# An antibody Fv against a fungal LIM domain protein

Our target is a LIM zinc-binding domain-containing protein from the leotiomyceta fungi, or possibly one domain of it. The site we are looking at spans a helix near its C-terminus, the neighboring strands and a few loop residues.

Here is the target: MASESRNSHEDSAVPQKDSDQIQTPPPKFVVVKVFDSKRELTLHRLSSSTPFTCGRCNKDKTAKLVATYRNHWNDLRCNACYGELLLKD

And here is our starting Fv: VH: QVQLQQSGPRLVRPSQTLSLTCAISGDSDGARYAYWSWIRQSPSRGLEWLGRTFFLDDDDNEYAVSVKSRITVNPDTSRNQFTLQLNSVTPEDTALYYCARDRRKHSHYYLDYWGQGTLVTVSS VL: QSALTQPASVSGSPGQSITISCTGTSSDIGGGNYVTWYQQHPDKAPKVLLYYVSRRPSGVSSRFSGSKSGNTASLTISGLQAEDQADYHCSSVDSSDRIVFGGGTKLTVL

A model of the two together, with the target as the first chain:
Amino acid sequence: MASESRNSHEDSAVPQKDSDQIQTPPPKFVVVKVFDSKRELTLHRLSSSTPFTCGRCNKDKTAKLVATYRNHWNDLRCNACYGELLLKD
Amino acid sequence: QVQLQQSGPRLVRPSQTLSLTCAISGDSDGARYAYWSWIRQSPSRGLEWLGRTFFLDDDDNEYAVSVKSRITVNPDTSRNQFTLQLNSVTPEDTALYYCARDRRKHSHYYLDYWGQGTLVTVSS
Amino acid sequence: QSALTQPASVSGSPGQSITISCTGTSSDIGGGNYVTWYQQHPDKAPKVLLYYVSRRPSGVSSRFSGSKSGNTASLTISGLQAEDQADYHCSSVDSSDRIVFGGGTKLTVL
């Protein structure tokens, strides 16, 4: 674990690995269907109801539908907020 | 602008299933991102919300407690429509039935576009 | 038995103001939930008159206003006109996101 002192300095241009990792669904989110992306939102259907917190309404949800913003699995929207954001008017 | 056109039988016998269809036109993308509801109206009970579905996937349905054991609301995205099935009807289910767009906004639900209404009589 | 209580009828003369009440419980209006009002002319579907207690959709006259206090919402119609003669329904949402309605109020313009 001493890689920080030596490897970090020589590898000070550490890639944006955190953003890449957050584009992979965490193991609890088992995706079975992906809907077309629109306005940087991508809705997913999960194999089972899964708990998460919606980043827009801040409510805790347990559901089979969840959307990512900009493909980031740490920036989620429930289907109700997904629909609200995409429904014009 | 959204337009809703209802269809289905106007006479249903007791114990049978009432089935109605609501066709959506005027904004097919808007239909995909909204909830859709059925409501009925009778002189004795006024307006009663029956249930809703999310158009893209029916995982997020909610139903009125009074009918929850007998009702199903389903989207049909390929035909841009959604349906009501109400099982085991009795004469108390006689009413004017409406479909409507169920707009969710800021954690509130309200019905901003309505179909023309279908009077369904449940009688022998 | 409607979940929200409205007077069965209200009447007024042209030019007057009238108010229609809508009383719920702590599980809906009293729980901080919003209120929607619908106007329904004879043989027509209801249409949204106000949402979020007091917000008017495009095309709805500023003569219609709404308020809420505790368990009770109010719709006020000022400058009453003959075409305001209709049924008025309030609605809210309960703690399970179910829509609940009042029993409706028939407004007669004399």

Numbering runs sequentially along each chain, without an antibody scheme, and binder residues are marked VH or VL. Every structure and outcome here is predicted rather than measured, so real binding may differ. We build each mutant on the best design so far, the incumbent.

## The loops facing the target helix

We begin with VH F54R+D57S. Think of it as a predicted downgrade to binding. In the start, VH F54 rests on target L65 and N79, while VH D57 touches L65 and forms a salt bridge with target R45. The mutant has no reliable pose, so we cannot tell which loss matters.

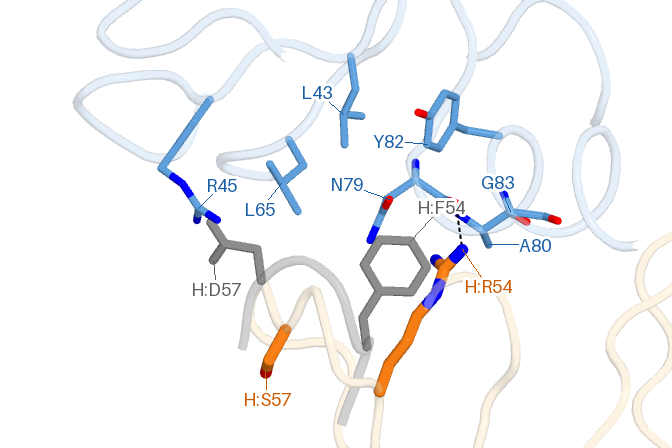
VH F54R+D57S near target R45, L65 and N79, with old side chains gray, new ones orange and target residues blue. Throughout, dashed lines are the polar contacts of just the one model drawn; a bond that most other predictions lack is treated as absent in the text.

Next, VH Y33L+A34F is predicted to bind far less tightly than the incumbent. VH Y33 lies against target Y82, G83 and L86, and VH A34 just grazes target L87. A phenyl ring may not fit in alanine's place, but the mutant's placement is too uncertain to say.

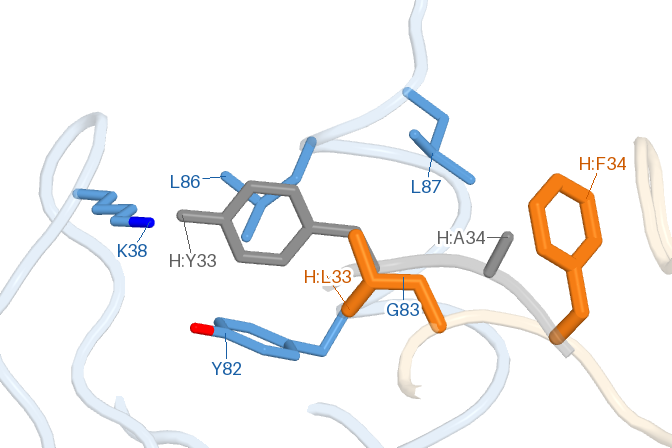
VH Y33L+A34F beside target Y82, G83, L86 and L87.

After VH Y33R+R104T, computed affinity stands far below the incumbent's. We remove both the tyrosine on the helix and the salt bridge from VH R104 to target E84, and no dependable complex emerges. Perhaps a charge at VH 33 suits that largely nonpolar patch poorly.

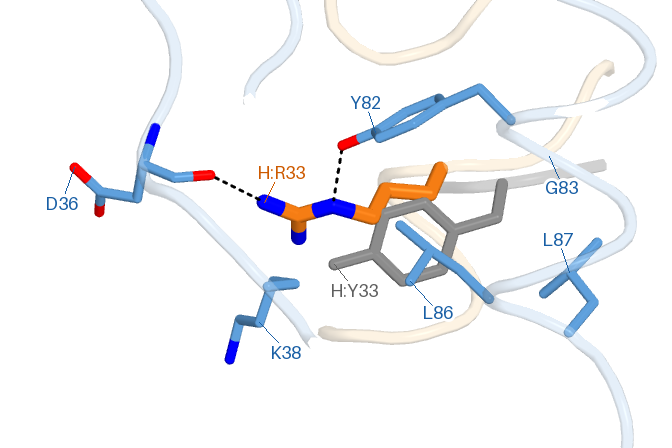
VH Y33R with target D36, K38, Y82 and L86.

Now take VH R104F alone, and think of it as a predicted upgrade. The arginine pairs with target E84, but it also sits near the target's positive R56, K59 and K61. Phenylalanine lies against target A80 and E84 with no charge, so relief from repulsion probably outweighs the lost salt bridge. This becomes our incumbent.

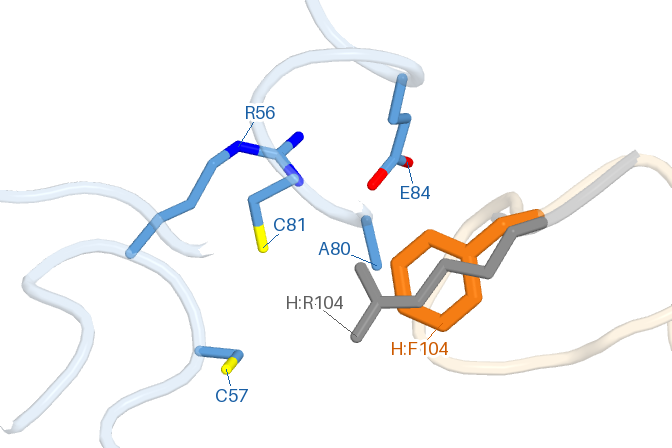
VH R104F among target R56, A80, C81 and E84.

The VH Y33E+F54H mutant is expected to bind much more weakly than this incumbent. VH Y33 covers target K38, Y82, G83 and L86, and VH F54 meets target N79 and Y82. We get no trustworthy pose, though burying two more polar side chains would plausibly be costly.

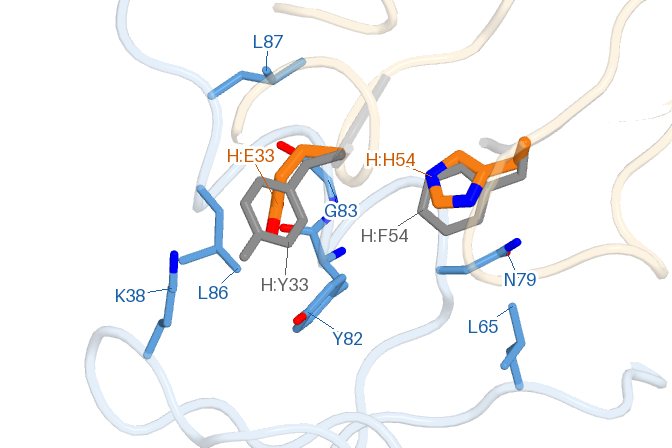
VH Y33E+F54H, laid onto the earlier design's pose, near target K38, N79, Y82 and L86.

## CDR-H2 and its surroundings

With VH G30F+L56T, modelled affinity falls far below the incumbent's. Both old residues merely brush the target, whereas VH F30 now packs against target L87 and VH T56 against target F35. Elsewhere, however, VH Y33, D57 and D59 lose their packing with target G83, L65 and K64, respectively. Local gains seem to come at the neighbors' expense.

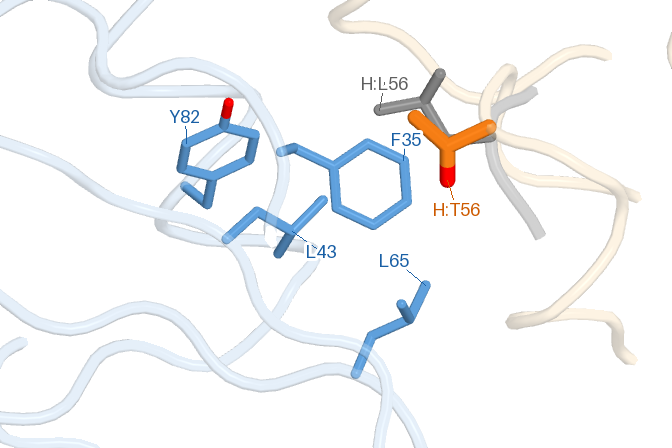
VH L56T beside target F35, L43, L65 and Y82.

Think of VH D60N as a large predicted downgrade. The aspartate touches target N79 and hydrogen bonds to it, and with asparagine the complex cannot be placed with confidence. The two side chains are nearly the same size, which suggests that the charge or the second acceptor oxygen matters.

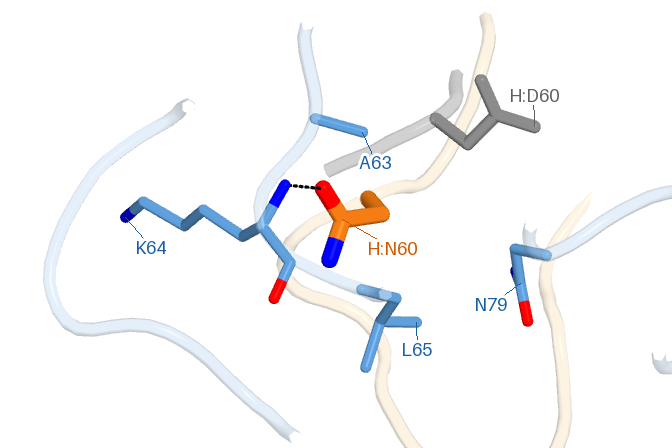
VH D60N with target A63, K64, L65 and N79.

VH F54W+F55L is predicted to bind more tightly than the incumbent. Tryptophan keeps the contacts with target N79 and Y82, and VH 55 has no stable contact before or after. Meanwhile VH Y35 gains a hydrogen bond to the target's A80 backbone, and VL D97 a salt bridge to target K61. The benefit may therefore be indirect. We carry both edits forward.

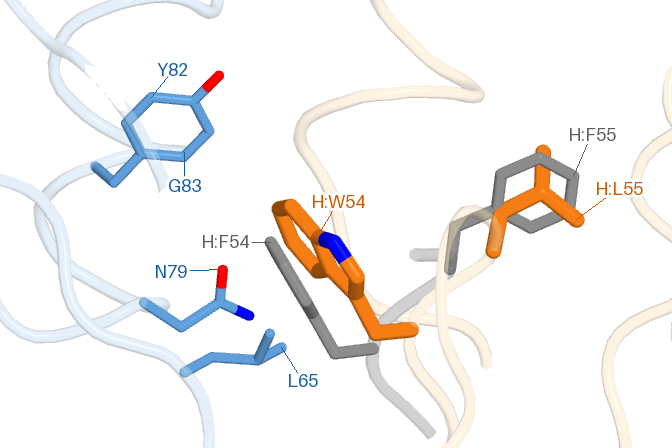
VH F54W+F55L near target L65, N79, Y82 and G83.

## The end of the helix, around target L87

Expected affinity after VH G30F+R103Y stands below the incumbent's. VH F30 again reaches target L87, but VH Y103 only skims that leucine and lacks the arginine's salt bridge to target D89. VH K105 loses its own bridge to D89, and VH Y33 leaves target G83. That last loss accompanies both G30F mutants, so I suspect the bulk at VH 30.

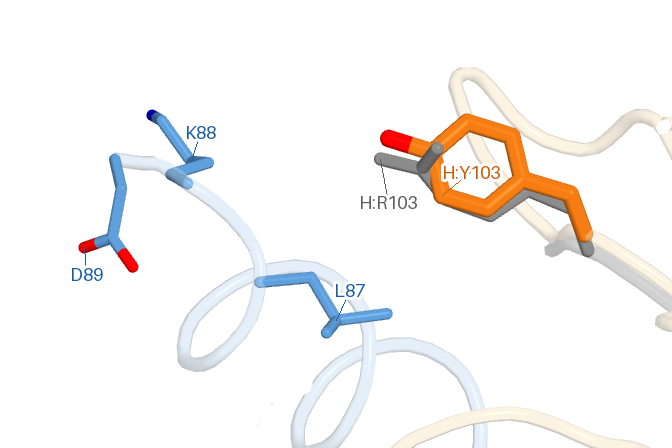
VH R103Y beside target L87, K88 and D89.

Think of VH Y33V+D58G as an upgrade in predicted binding. Valine keeps target Y82 and L87 but gives up K38, G83 and L86, while VH 58 makes no lasting contact either way. A hydrogen bond from VH Y35 to target N79 and a salt bridge from VH D59 to target R45 also disappear. The contacts do not explain this gain. Both edits join the incumbent.

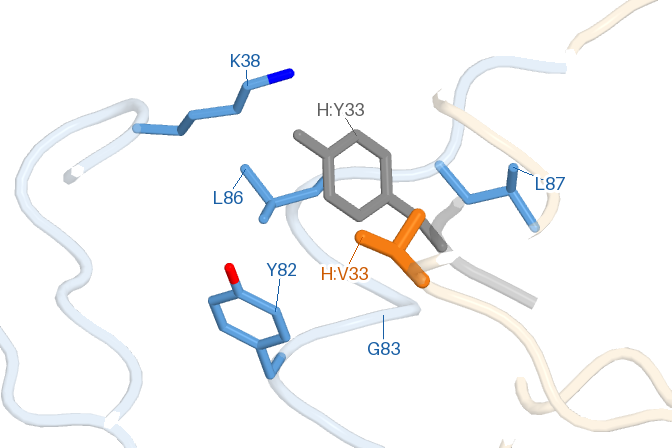
VH Y33V with target K38, Y82, G83, L86 and L87.

## From target N79 to the strands

VH Y35D+W54T is computed to bind far less tightly than the incumbent. VH Y35 sits on target A80 and bonds to its backbone, and VH W54 leans on target N79. Small polar replacements probably leave this surface poorly covered, although we have no firm pose to inspect.

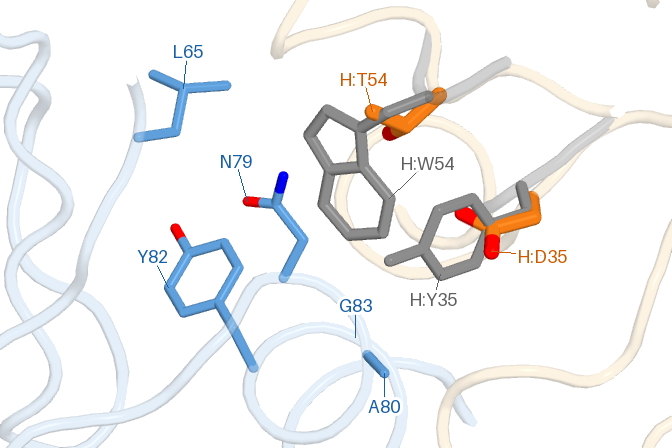
VH Y35D+W54T, laid onto the earlier design's pose, near target N79, A80 and Y82.

After VH D57L+Y109R, predicted affinity sits far below the incumbent's. Leucine trades the salt bridge with target R45 for packing against target F35 and L65, and VH 109 loses its faint touch on target A80. The pose shifts: VH W54 gains target L43 and L65 and VH D59 picks up R45, but VH V33, L56 and D59 come away from target Y82, F35 and K64. Either edit could drive this rearrangement.

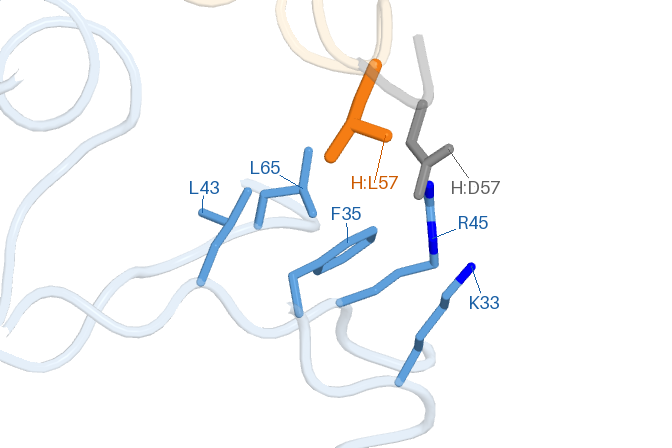
VH D57L among target F35, L43, R45 and L65.

You can think of VH Y35F+W54F as a modelled upgrade. Without its hydroxyl, VH 35 loses the backbone hydrogen bond but packs against both target N79 and A80. The restored VH F54 touches target N79 and Y82, as VH V33 lets go of Y82. VH D57 gains target L65, and VH D59 forms salt bridges with target R45 and K64. The trimmer rings may let CDR-H2 settle against the strands. We keep both.

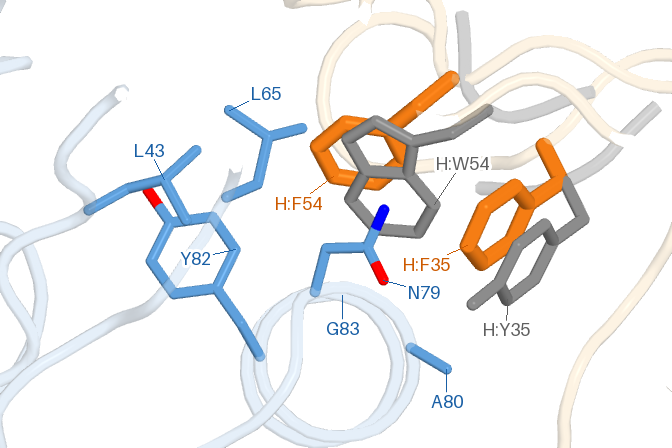
VH Y35F+W54F near target L65, N79, A80 and Y82.

## CDR-H3 and the charged contacts

VH K105H is predicted to bind about as tightly as the incumbent. A salt bridge to target D89 gives way to a hydrogen bond with target E84, apparently an even exchange. The lysine stays.

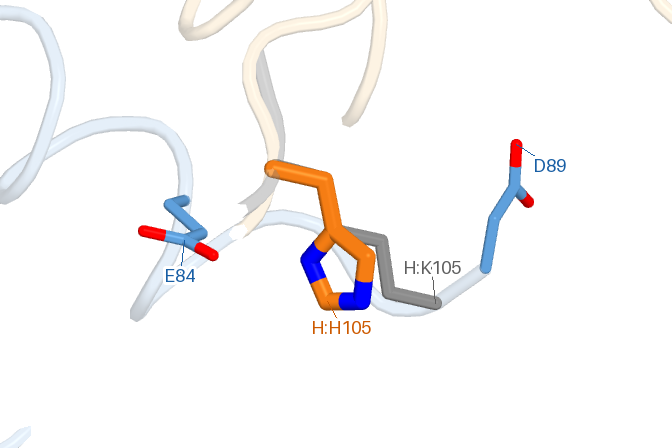
VH K105H with target E84 and D89.

Computed affinity after VH F54V+F104W stands far below the incumbent's. VH F54 covers target N79 and Y82, and VH F104 fits against target A80, C81 and E84. Valine may be too short or tryptophan too large, but the mutant's pose is unresolved and neither edit is tested alone.

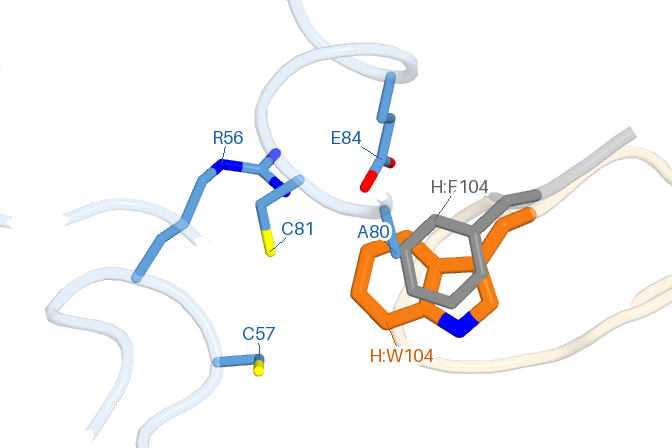
VH F104W among target R56, C57, A80, C81 and E84.

Think of VH R103F+H106Y as neutral for predicted binding. Phenylalanine loses the salt bridge to target D89 and most of the contact with target L87. VH 106 keeps its backbone hydrogen bond to target E84, and VH K105 gains packing there, which may compensate. The incumbent stays.

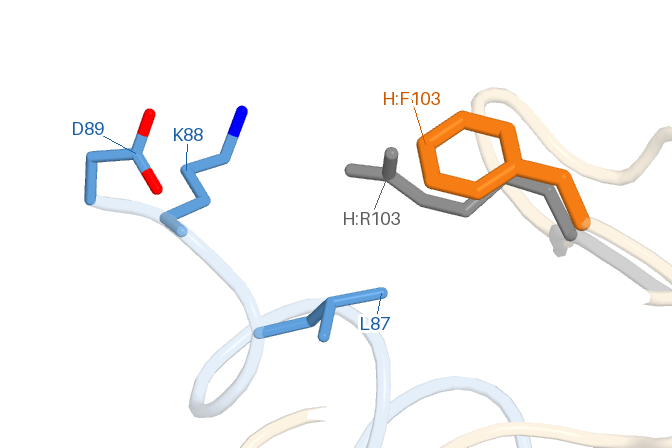
VH R103F beside target L87, K88 and D89.

VH F35L+D57Q is expected to bind about as tightly as the incumbent. Leucine holds target A80 but loses N79. Glutamine gives up target F35 and the salt bridge, yet still lies against target R45 and L65. New packing by VH F54 on target L43 and L65, and by VH K105 on target E84, may balance the losses. Neither edit is kept.

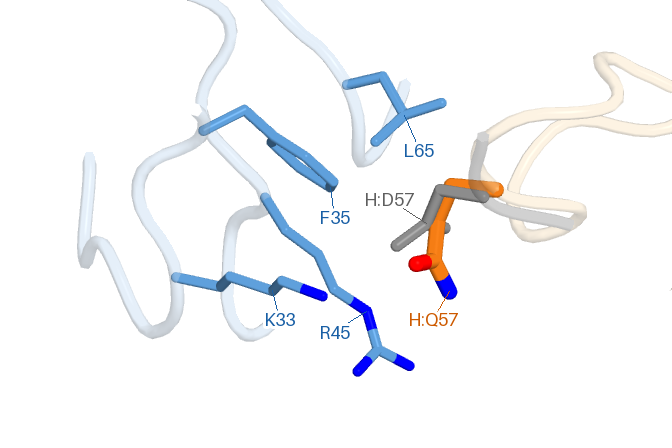
VH D57Q with target K33, F35, R45 and L65.

## The interface as a whole

Our best design overall carries VH Y33V+Y35F+F55L+D58G+R104F. It is predicted to bind far better than the start, with a confidently modelled interface.

Here is its sequence: VH: QVQLQQSGPRLVRPSQTLSLTCAISGDSDGARVAFWSWIRQSPSRGLEWLGRTFLLDGDDNEYAVSVKSRITVNPDTSRNQFTLQLNSVTPEDTALYYCARDRFKHSHYYLDYWGQGTLVTVSS VL: QSALTQPASVSGSPGQSITISCTGTSSDIGGGNYVTWYQQHPDKAPKVLLYYVSRRPSGVSSRFSGSKSGNTASLTISGLQAEDQADYHCSSVDSSDRIVFGGGTKLTVL

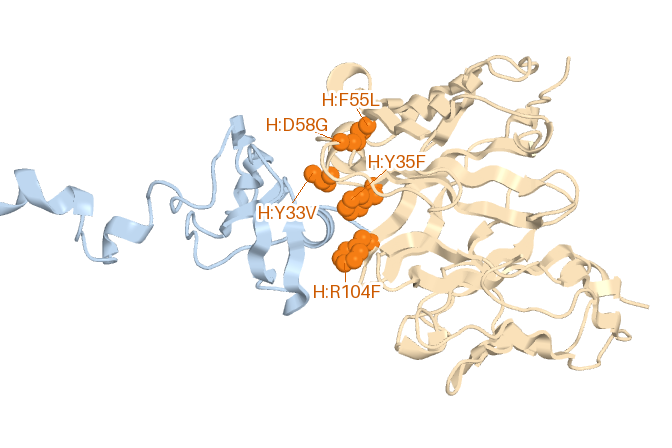
The whole final complex, with the target pale blue, the binder pale orange and side chains that differ from the start as orange spheres.

So what does this target want? Along its helix, the predictions favor hydrophobic side chains. Our cleanest case is phenylalanine at VH 104, replacing an arginine near the target's positive charges. Paired edits point to phenylalanine or tryptophan at VH 54 against target N79, phenylalanine or perhaps leucine at VH 35 over target A80, and valine as sufficient at VH 33.

Toward the strands, they favor an acidic CDR-H2. VH D57 and D59 pair with target R45, D59 also with target K64, and VH D60 bonds to the backbone of target K64 and L65. VL D97 adds a salt bridge to target K61. VH 103, 105 and 106 look more forgiving, and VH 57 accepts glutamine in one pairing.

Above all, the predictions argue against asparagine at VH 60. With less certainty, because these edits come in pairs, they also disfavor bulk at VH 30 or 34, charge at VH 33 or 35, and small or polar side chains at VH 54.